Researcher: The target is YobB, an uncharacterized Escherichia coli protein: MSFWKVAAAQYEPRKTSLTEQVAHHLEFVRAAARQQCQLLVFPSLSLLGCDYSRRALPAPPDLSLLDPLCYAATTWRMTIIAGLPVEYNDRFIRGIAVFAPWRKTPGIYHQSHGACLGRRSRTITVVDEQPQGMDMDPTCSLFTTGQCLGEPDLLASARRLQFFSHQYSIAVLMANARGNSALWDEYGRLIVRADRGSLLLVGQRSSQGWQGDIIPLR

The starting design is a 78-residue minibinder: SIRAQFERIIRFLKNLIKDLRLEGLYKQAEKVKEAKEAVIKGYKKGYIPVKLVIKKPDDPNILIVNIKFITLEDAEKE

The two are predicted to dock like this:
Amino acid sequence: MSFWKVAAAQYEPRKTSLTEQVAHHLEFVRAAARQQCQLLVFPSLSLLGCDYSRRALPAPPDLSLLDPLCYAATTWRMTIIAGLPVEYNDRFIRGIAVFAPWRKTPGIYHQSHGACLGRRSRTITVVDEQPQGMDMDPTCSLFTTGQCLGEPDLLASARRLQFFSHQYSIAVLMANARGNSALWDEYGRLIVRADRGSLLLVGQRSSQGWQGDIIPLR
Amino acid sequence: SIRAQFERIIRFLKNLIKDLRLEGLYKQAEKVKEAKEAVIKGYKKGYIPVKLVIKKPDDPNILIVNIKFITLEDAEKE
């Protein structure tokens, strides 16, 4: 029987350089490693400080500047999912970088469609903020989404994600900057929800289902 | 468990069929129904899906569903 320990990073976004964003991400990676997590998900556009919901996105960063996250994924055998802009059809749109222990470079995916990552009972689907059933691979056991929402959009999004998890029988892990990150199981039951603050929201899957925890970071 | 994973996939496909029908997308719903039936038949023969991809080609009335199966024996080896 597989055990699977996953985490969502939550923190107040910072307006800092990419190098500082990477260093900050590594703080959460080390915290997740101490919790023996195999997956860590960051909020939407986390590598840019998350605050681009009303602006045109900048060009994608030089991927070589992300190498420390590749090394961390290998060192701790952890899959790390972080948000960044990607180029798609001559536009810059929201996307994700996936740093995996078995890859030397990050996988880059645009957010318009979900991506199925991982293997068998530990598969992950990653979609944009508004999931649709046709965009999902039902063999995935977990759907992850990074968001950067405040009130009132935050409550509406959480309700949609809970309804989606129930409707489509898939667990959902939401990493939201600023607060209210959450995990729902495949029945739509809320397992754990964070309030505000800098923290990891941790979920553990066993034969008996999901269990949740909150690990504060200073 | 393998049984729980099978049941979860079936619930997913049932609800997708329902949503497609509510949107008037009956041909698409029928394709998903065919996929659901293939998953059920596969399970009875000792197979479970490890990948199920739904594609929307240029014609919006058509869905293509590709399923990769493995044996239940291989699925339990993880």

How does it sit?

Modeller: Every structure and binding outcome here is computed rather than measured. The binder's first helix lays Ile9, Phe12, Leu16 and Leu20 along a target loop running from Gly133 to Thr139. Binder Arg8 hydrogen-bonds to the target's backbone, Asp19 to its Gln167 and Tyr168, and a strand adds backbone bonds through Val50 and Ile52. Residues numbered above 78 are always the target's, and the rest are the binder's unless I say otherwise.

Researcher: Does Leu52 to Ile give better affinity than the starting design has?

Modeller: Yes, better predicted affinity. This strand residue keeps its backbone bond to Asp137 and its contact with Pro138, and now also meets Thr139. Isoleucine's branched side chain suits strands, which may help. This mutant becomes the parent sequence.

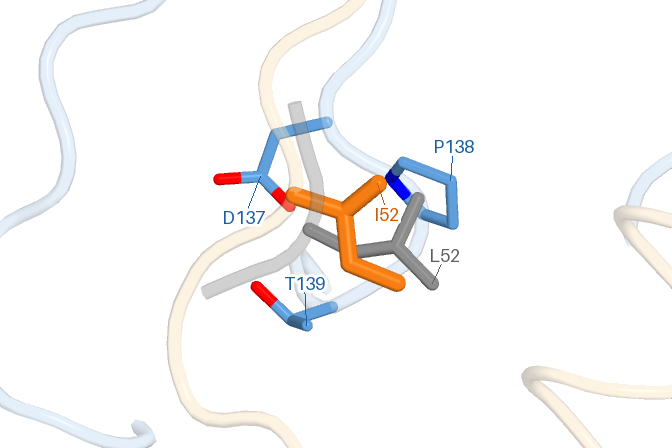
Leu52 to Ile, with the old side chain gray, the new one orange, and target Asp137, Pro138 and Thr139 blue. Throughout, dashed lines are the polar contacts of just the one model drawn; the text goes by what most predictions agree on, which may be fewer bonds.

Researcher: Give a verdict on Asn15 to Ala with Glu78 to Asp: tighter, looser or the same?

Modeller: Tighter, in the prediction. Ala15 gives up a hydrogen bond to Gln167's backbone but still rests against Gln167 and Tyr168. At the binder's tail, Asp78 loses the salt bridge to Arg119. Lost bonds don't explain a gain, though alanine may steady the helix. Both substitutions carry forward, with neither credited alone.

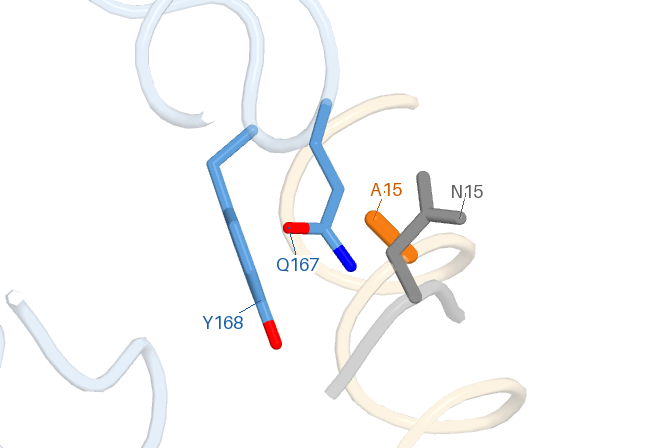
Asn15 to Ala beside target Gln167 and Tyr168.

Researcher: Does Arg11 to Leu compromise binding relative to the parent sequence?

Modeller: No, it is predicted to match it. This first-helix position trades a hydrogen bond with Ser169 for packing against it, so that bond seems dispensable. The parent sequence stays.

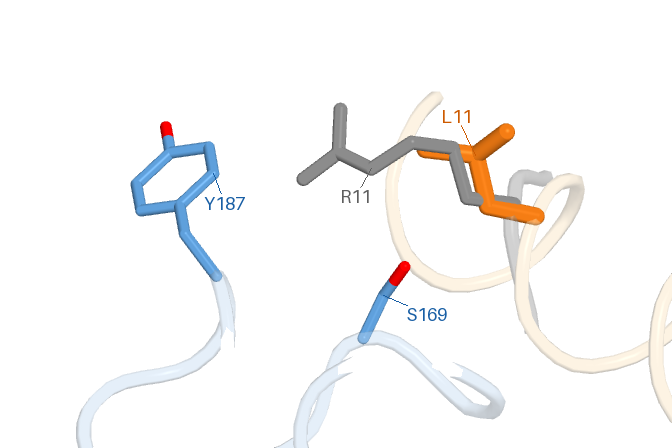
Arg11 to Leu with target Ser169 and Tyr187.

Researcher: True or false: Val50 to Asp, Asn61 to Gly and Asp78 to Glu together strengthen binding.

Modeller: False; computed binding is essentially unchanged. Asp50 exchanges the backbone bond to Thr139 for a salt bridge with Arg120, and Glu78 pairs with Arg119 and Arg120. Loop position 61 has no lasting contact either way. Gains and losses may cancel, and none is kept.

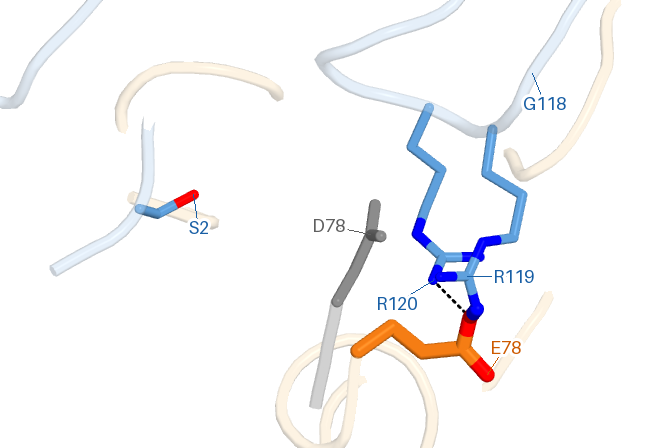
Asp78 to Glu with target Ser2, Gly118, Arg119 and Arg120.

Researcher: After Gln5 to Tyr and Val50 to Asn, how well does it bind?

Modeller: Probably about as well as before, by the prediction. Both positions lose hydrogen bonds to Thr139. In the first helix, Tyr5 instead leans on Arg120 and Thr139, while Asn50's backbone bonds to Arg122, perhaps compensating. Neither carries forward.

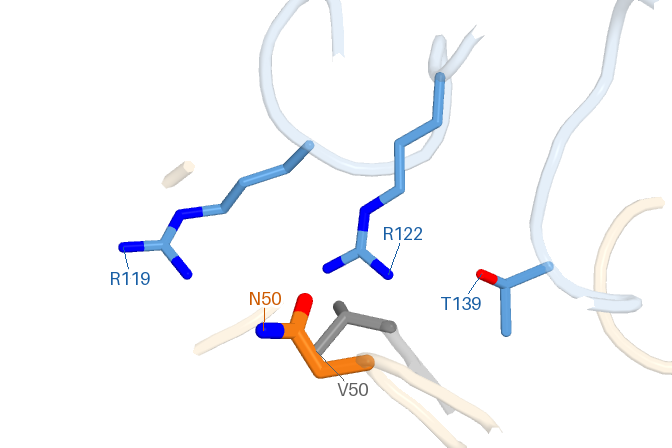
Val50 to Asn with target Arg119, Arg122 and Thr139.

Researcher: Does Leu13 to Trp improve on the parent sequence's affinity?

Modeller: No, predicted affinity is poorer. Either side chain reaches Pro138, but along the same helix Phe12 loses Gly133, Leu16 loses Met134, and Arg8 loses its bond to Thr139. The bulky ring may nudge the helix out of place. Leucine stays.

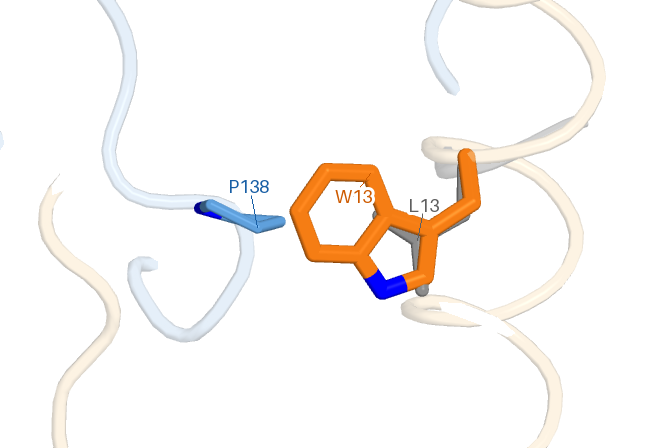
Leu13 to Trp beside target Pro138.

Researcher: Is Ser1 to Asp tighter, looser or the same?

Modeller: The same, as modelled. The binder's first residue goes from grazing target Met1 to grazing Arg120, probably too loosely for its charge to matter. It isn't kept.

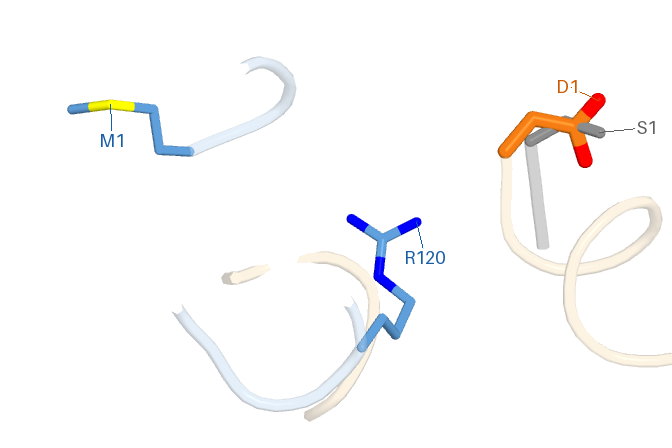
Ser1 to Asp with target Met1 and Arg120.

Researcher: Do Asp19 to Glu and Asp74 to Glu compromise binding?

Modeller: No, predicted binding matches the parent sequence, which stays. The longer Glu19 keeps the hydrogen bond to Gln167 but loses Tyr168, apparently a tolerable loss here. Position 74, in the third helix, only brushes Arg119 either way.

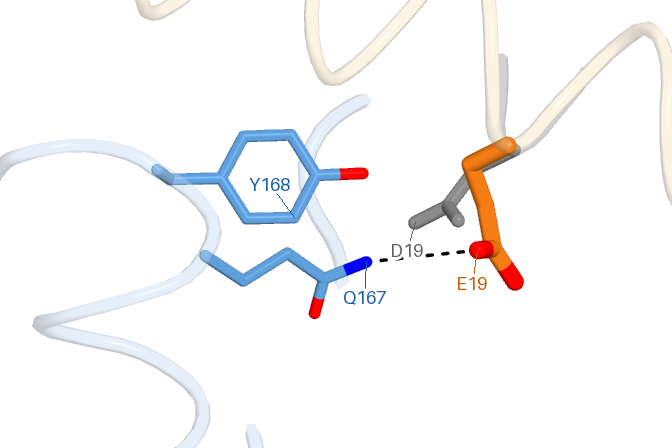
Asp19 to Glu with target Gln167 and Tyr168.

Researcher: True or false: Gln5 to Trp, Ile54 to Leu and Lys56 to Trp strengthen binding.

Modeller: False; modelled binding gets weaker. Trp5 lies against Arg120 and gives up the Thr139 bond. Strand residue 54 still meets Pro138, and loop residue 56 adds a bond to Met134's backbone. However, Ile9, Leu16 and Leu20 each lose a contact with the target loop, so the large rings may displace the helix. All three substitutions are dropped.

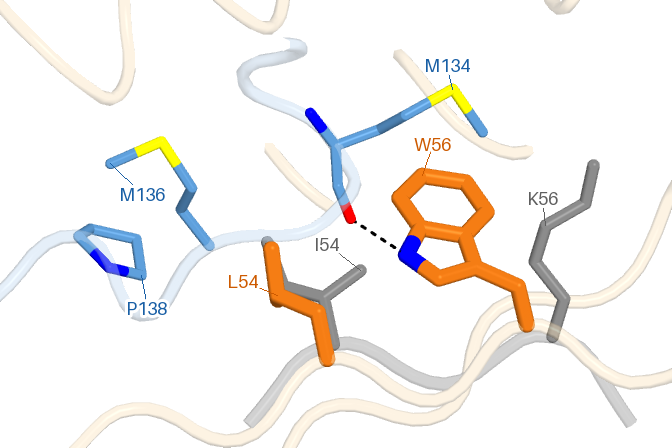
Ile54 to Leu and Lys56 to Trp with target Met134, Met136 and Pro138.

Researcher: How well does it bind after Gln5 to Leu and Ala15 to Ser?

Modeller: Probably far less well, the prediction says. Ser15 gains a bond to Gln167's backbone, but Leu5 cannot keep glutamine's bond to Thr139, and Arg8 loses its bonds to the backbone of Pro138 and Ser169. That loosened network, or serine's weaker helix preference, could be responsible. Neither substitution is kept.

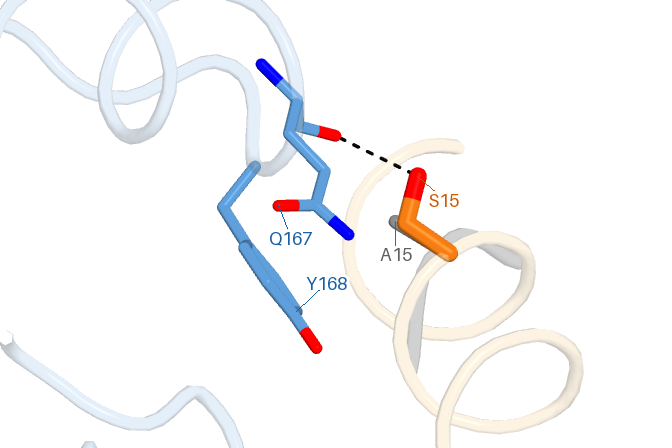
Ala15 to Ser beside target Gln167 and Tyr168.

Researcher: Does Phe12 to Leu give better affinity?

Modeller: No, far poorer predicted affinity. Phenylalanine spans Gly133, Met136, Pro138 and Tyr168, whereas the mutant cannot be placed reliably on the target. Leucine is presumably too small to cover that patch, so Phe12 stays.

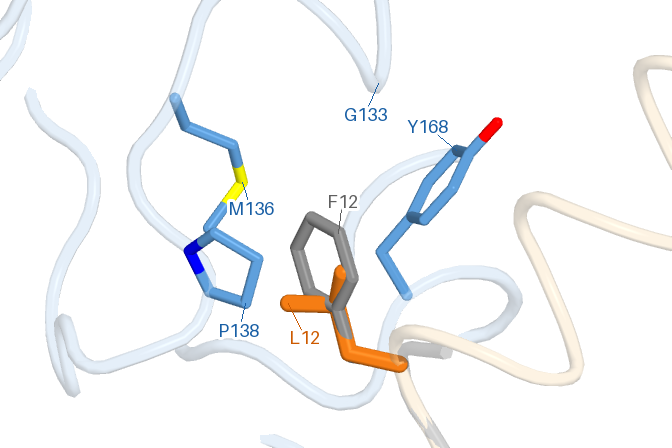
Phe12 to Leu with target Gly133, Met136, Pro138 and Tyr168.

Researcher: What is the verdict on Gln5 to Asp, Gln28 to Arg and Ile54 to Phe?

Modeller: Tighter, as computed. Asp5 replaces the Thr139 bond with a salt bridge to Arg120, and Phe54 reaches Met134 as well as Pro138. Position 28, in the second helix, has no stable contact before or after. Charge pairing and broader nonpolar coverage are both plausible contributors. All three join the parent sequence.

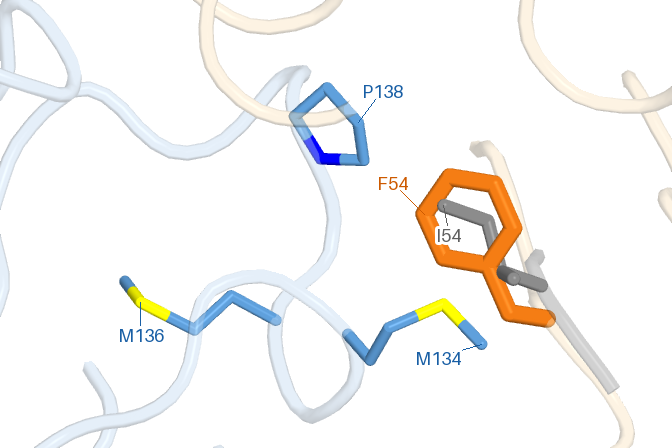
Ile54 to Phe with target Met134, Met136 and Pro138.

Researcher: Do Asp5 to Glu, Lys68 to Glu and Asp74 to Glu compromise binding?

Modeller: No, the mutant is expected to match the parent sequence. Glu5 preserves the Arg120 salt bridge, and position 68, in the second strand, stays out of the interface. Glu74 gains a bridge to Arg119 without net benefit, perhaps because water competes for exposed charges. None carries forward.

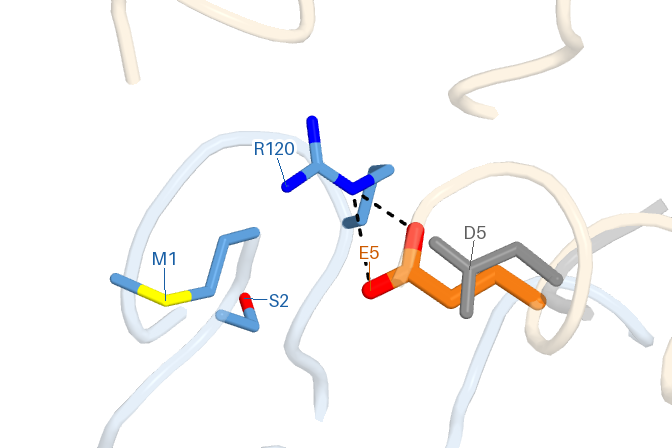
Asp5 to Glu with target Met1, Ser2 and Arg120.

Researcher: True or false: Phe54 to Asn strengthens binding.

Modeller: False; predicted binding gets far weaker, and no dependable bound arrangement emerges. A small polar amide probably cannot replace the ring's nonpolar cover over Met134 and Pro138. Phe54 stays.

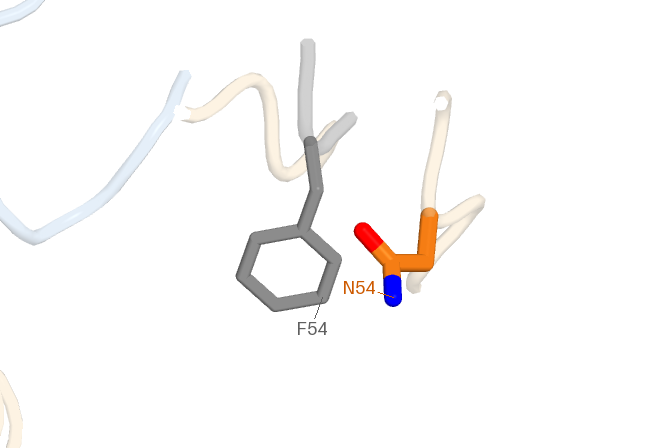
Phe54 to Asn, with the old binder laid onto the new pose and no target residue near enough to draw.

Researcher: After Leu16 to His, Ile52 to Arg and Ala75 to Tyr, how well does it bind?

Modeller: Probably far less well, and the predicted placement is too uncertain to assign new contacts. In the parent sequence, Leu16 meets Gly133, Met134 and Tyr168, Ile52 covers Pro138 and Thr139, and Ala75 in the third helix just skims Arg120. Polarity at 16 and 52 is the likely problem, though no substitution is isolated. None is kept.

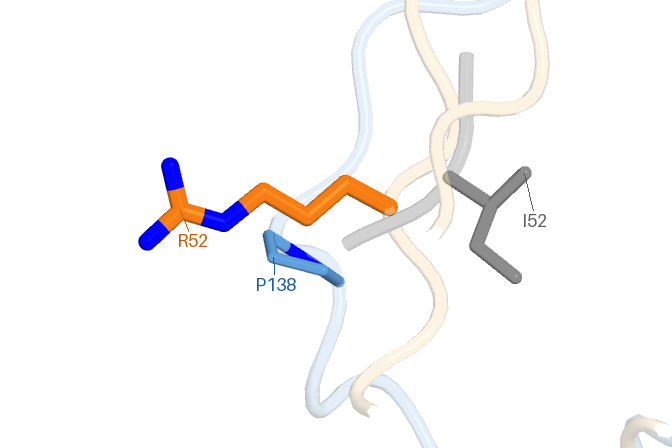
Ile52 to Arg with target Pro138, the old binder laid onto the new pose.

Researcher: Does Asn66 to Asp give better affinity?

Modeller: No, about equal predicted affinity. Neither side chain at this second-strand position holds a target contact, so the added charge probably has little to act on. The parent sequence stays.

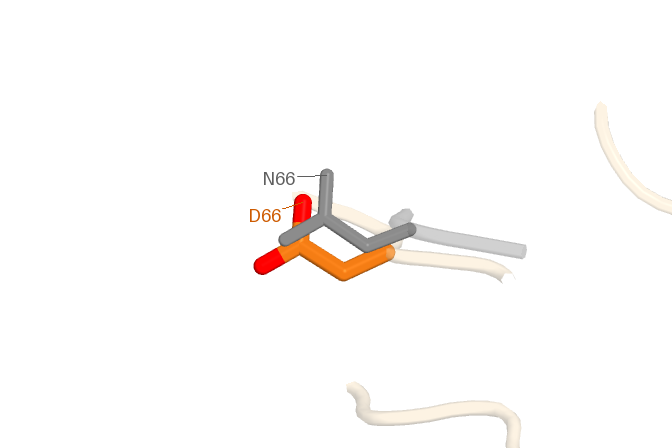
Asn66 to Asp, with no target residue near enough to draw.

Researcher: Which design ranks best overall?

Modeller: The one carrying Gln5 to Asp, Asn15 to Ala, Gln28 to Arg, Leu52 to Ile, Ile54 to Phe and Glu78 to Asp. It is predicted to bind far better than the start, with a confidently modelled interface.

Its sequence is: SIRADFERIIRFLKALIKDLRLEGLYKRAEKVKEAKEAVIKGYKKGYIPVKIVFKKPDDPNILIVNIKFITLEDAEKD

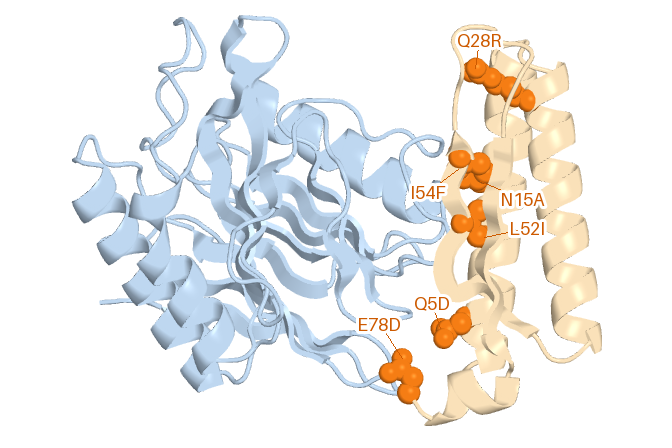
The whole final complex, target pale blue and binder pale orange, with side chains that differ from the start as orange spheres.

Researcher: What does this target want from a binder?

Modeller: The predictions favor nonpolar cover over target Met134, Pro138 and Tyr168: phenylalanine at binder positions 12 and 54, surrounded by aliphatic Ile9, Leu13, Leu16, Leu20 and Ile52. Around that core, they favor Arg8 bonding to the target's backbone and the strand bonding to Asp137. Alanine at 15 and an acid at 5 facing Arg120 also fare well, though only seen alongside other substitutions.

They disfavor shrinking Phe12, making 54 polar or crowding 13 with tryptophan, and probably also polar residues at 16 and 52 or leucine at 5 paired with serine at 15. Extra salt bridges from the binder's C-terminal end bring no clear predicted gain.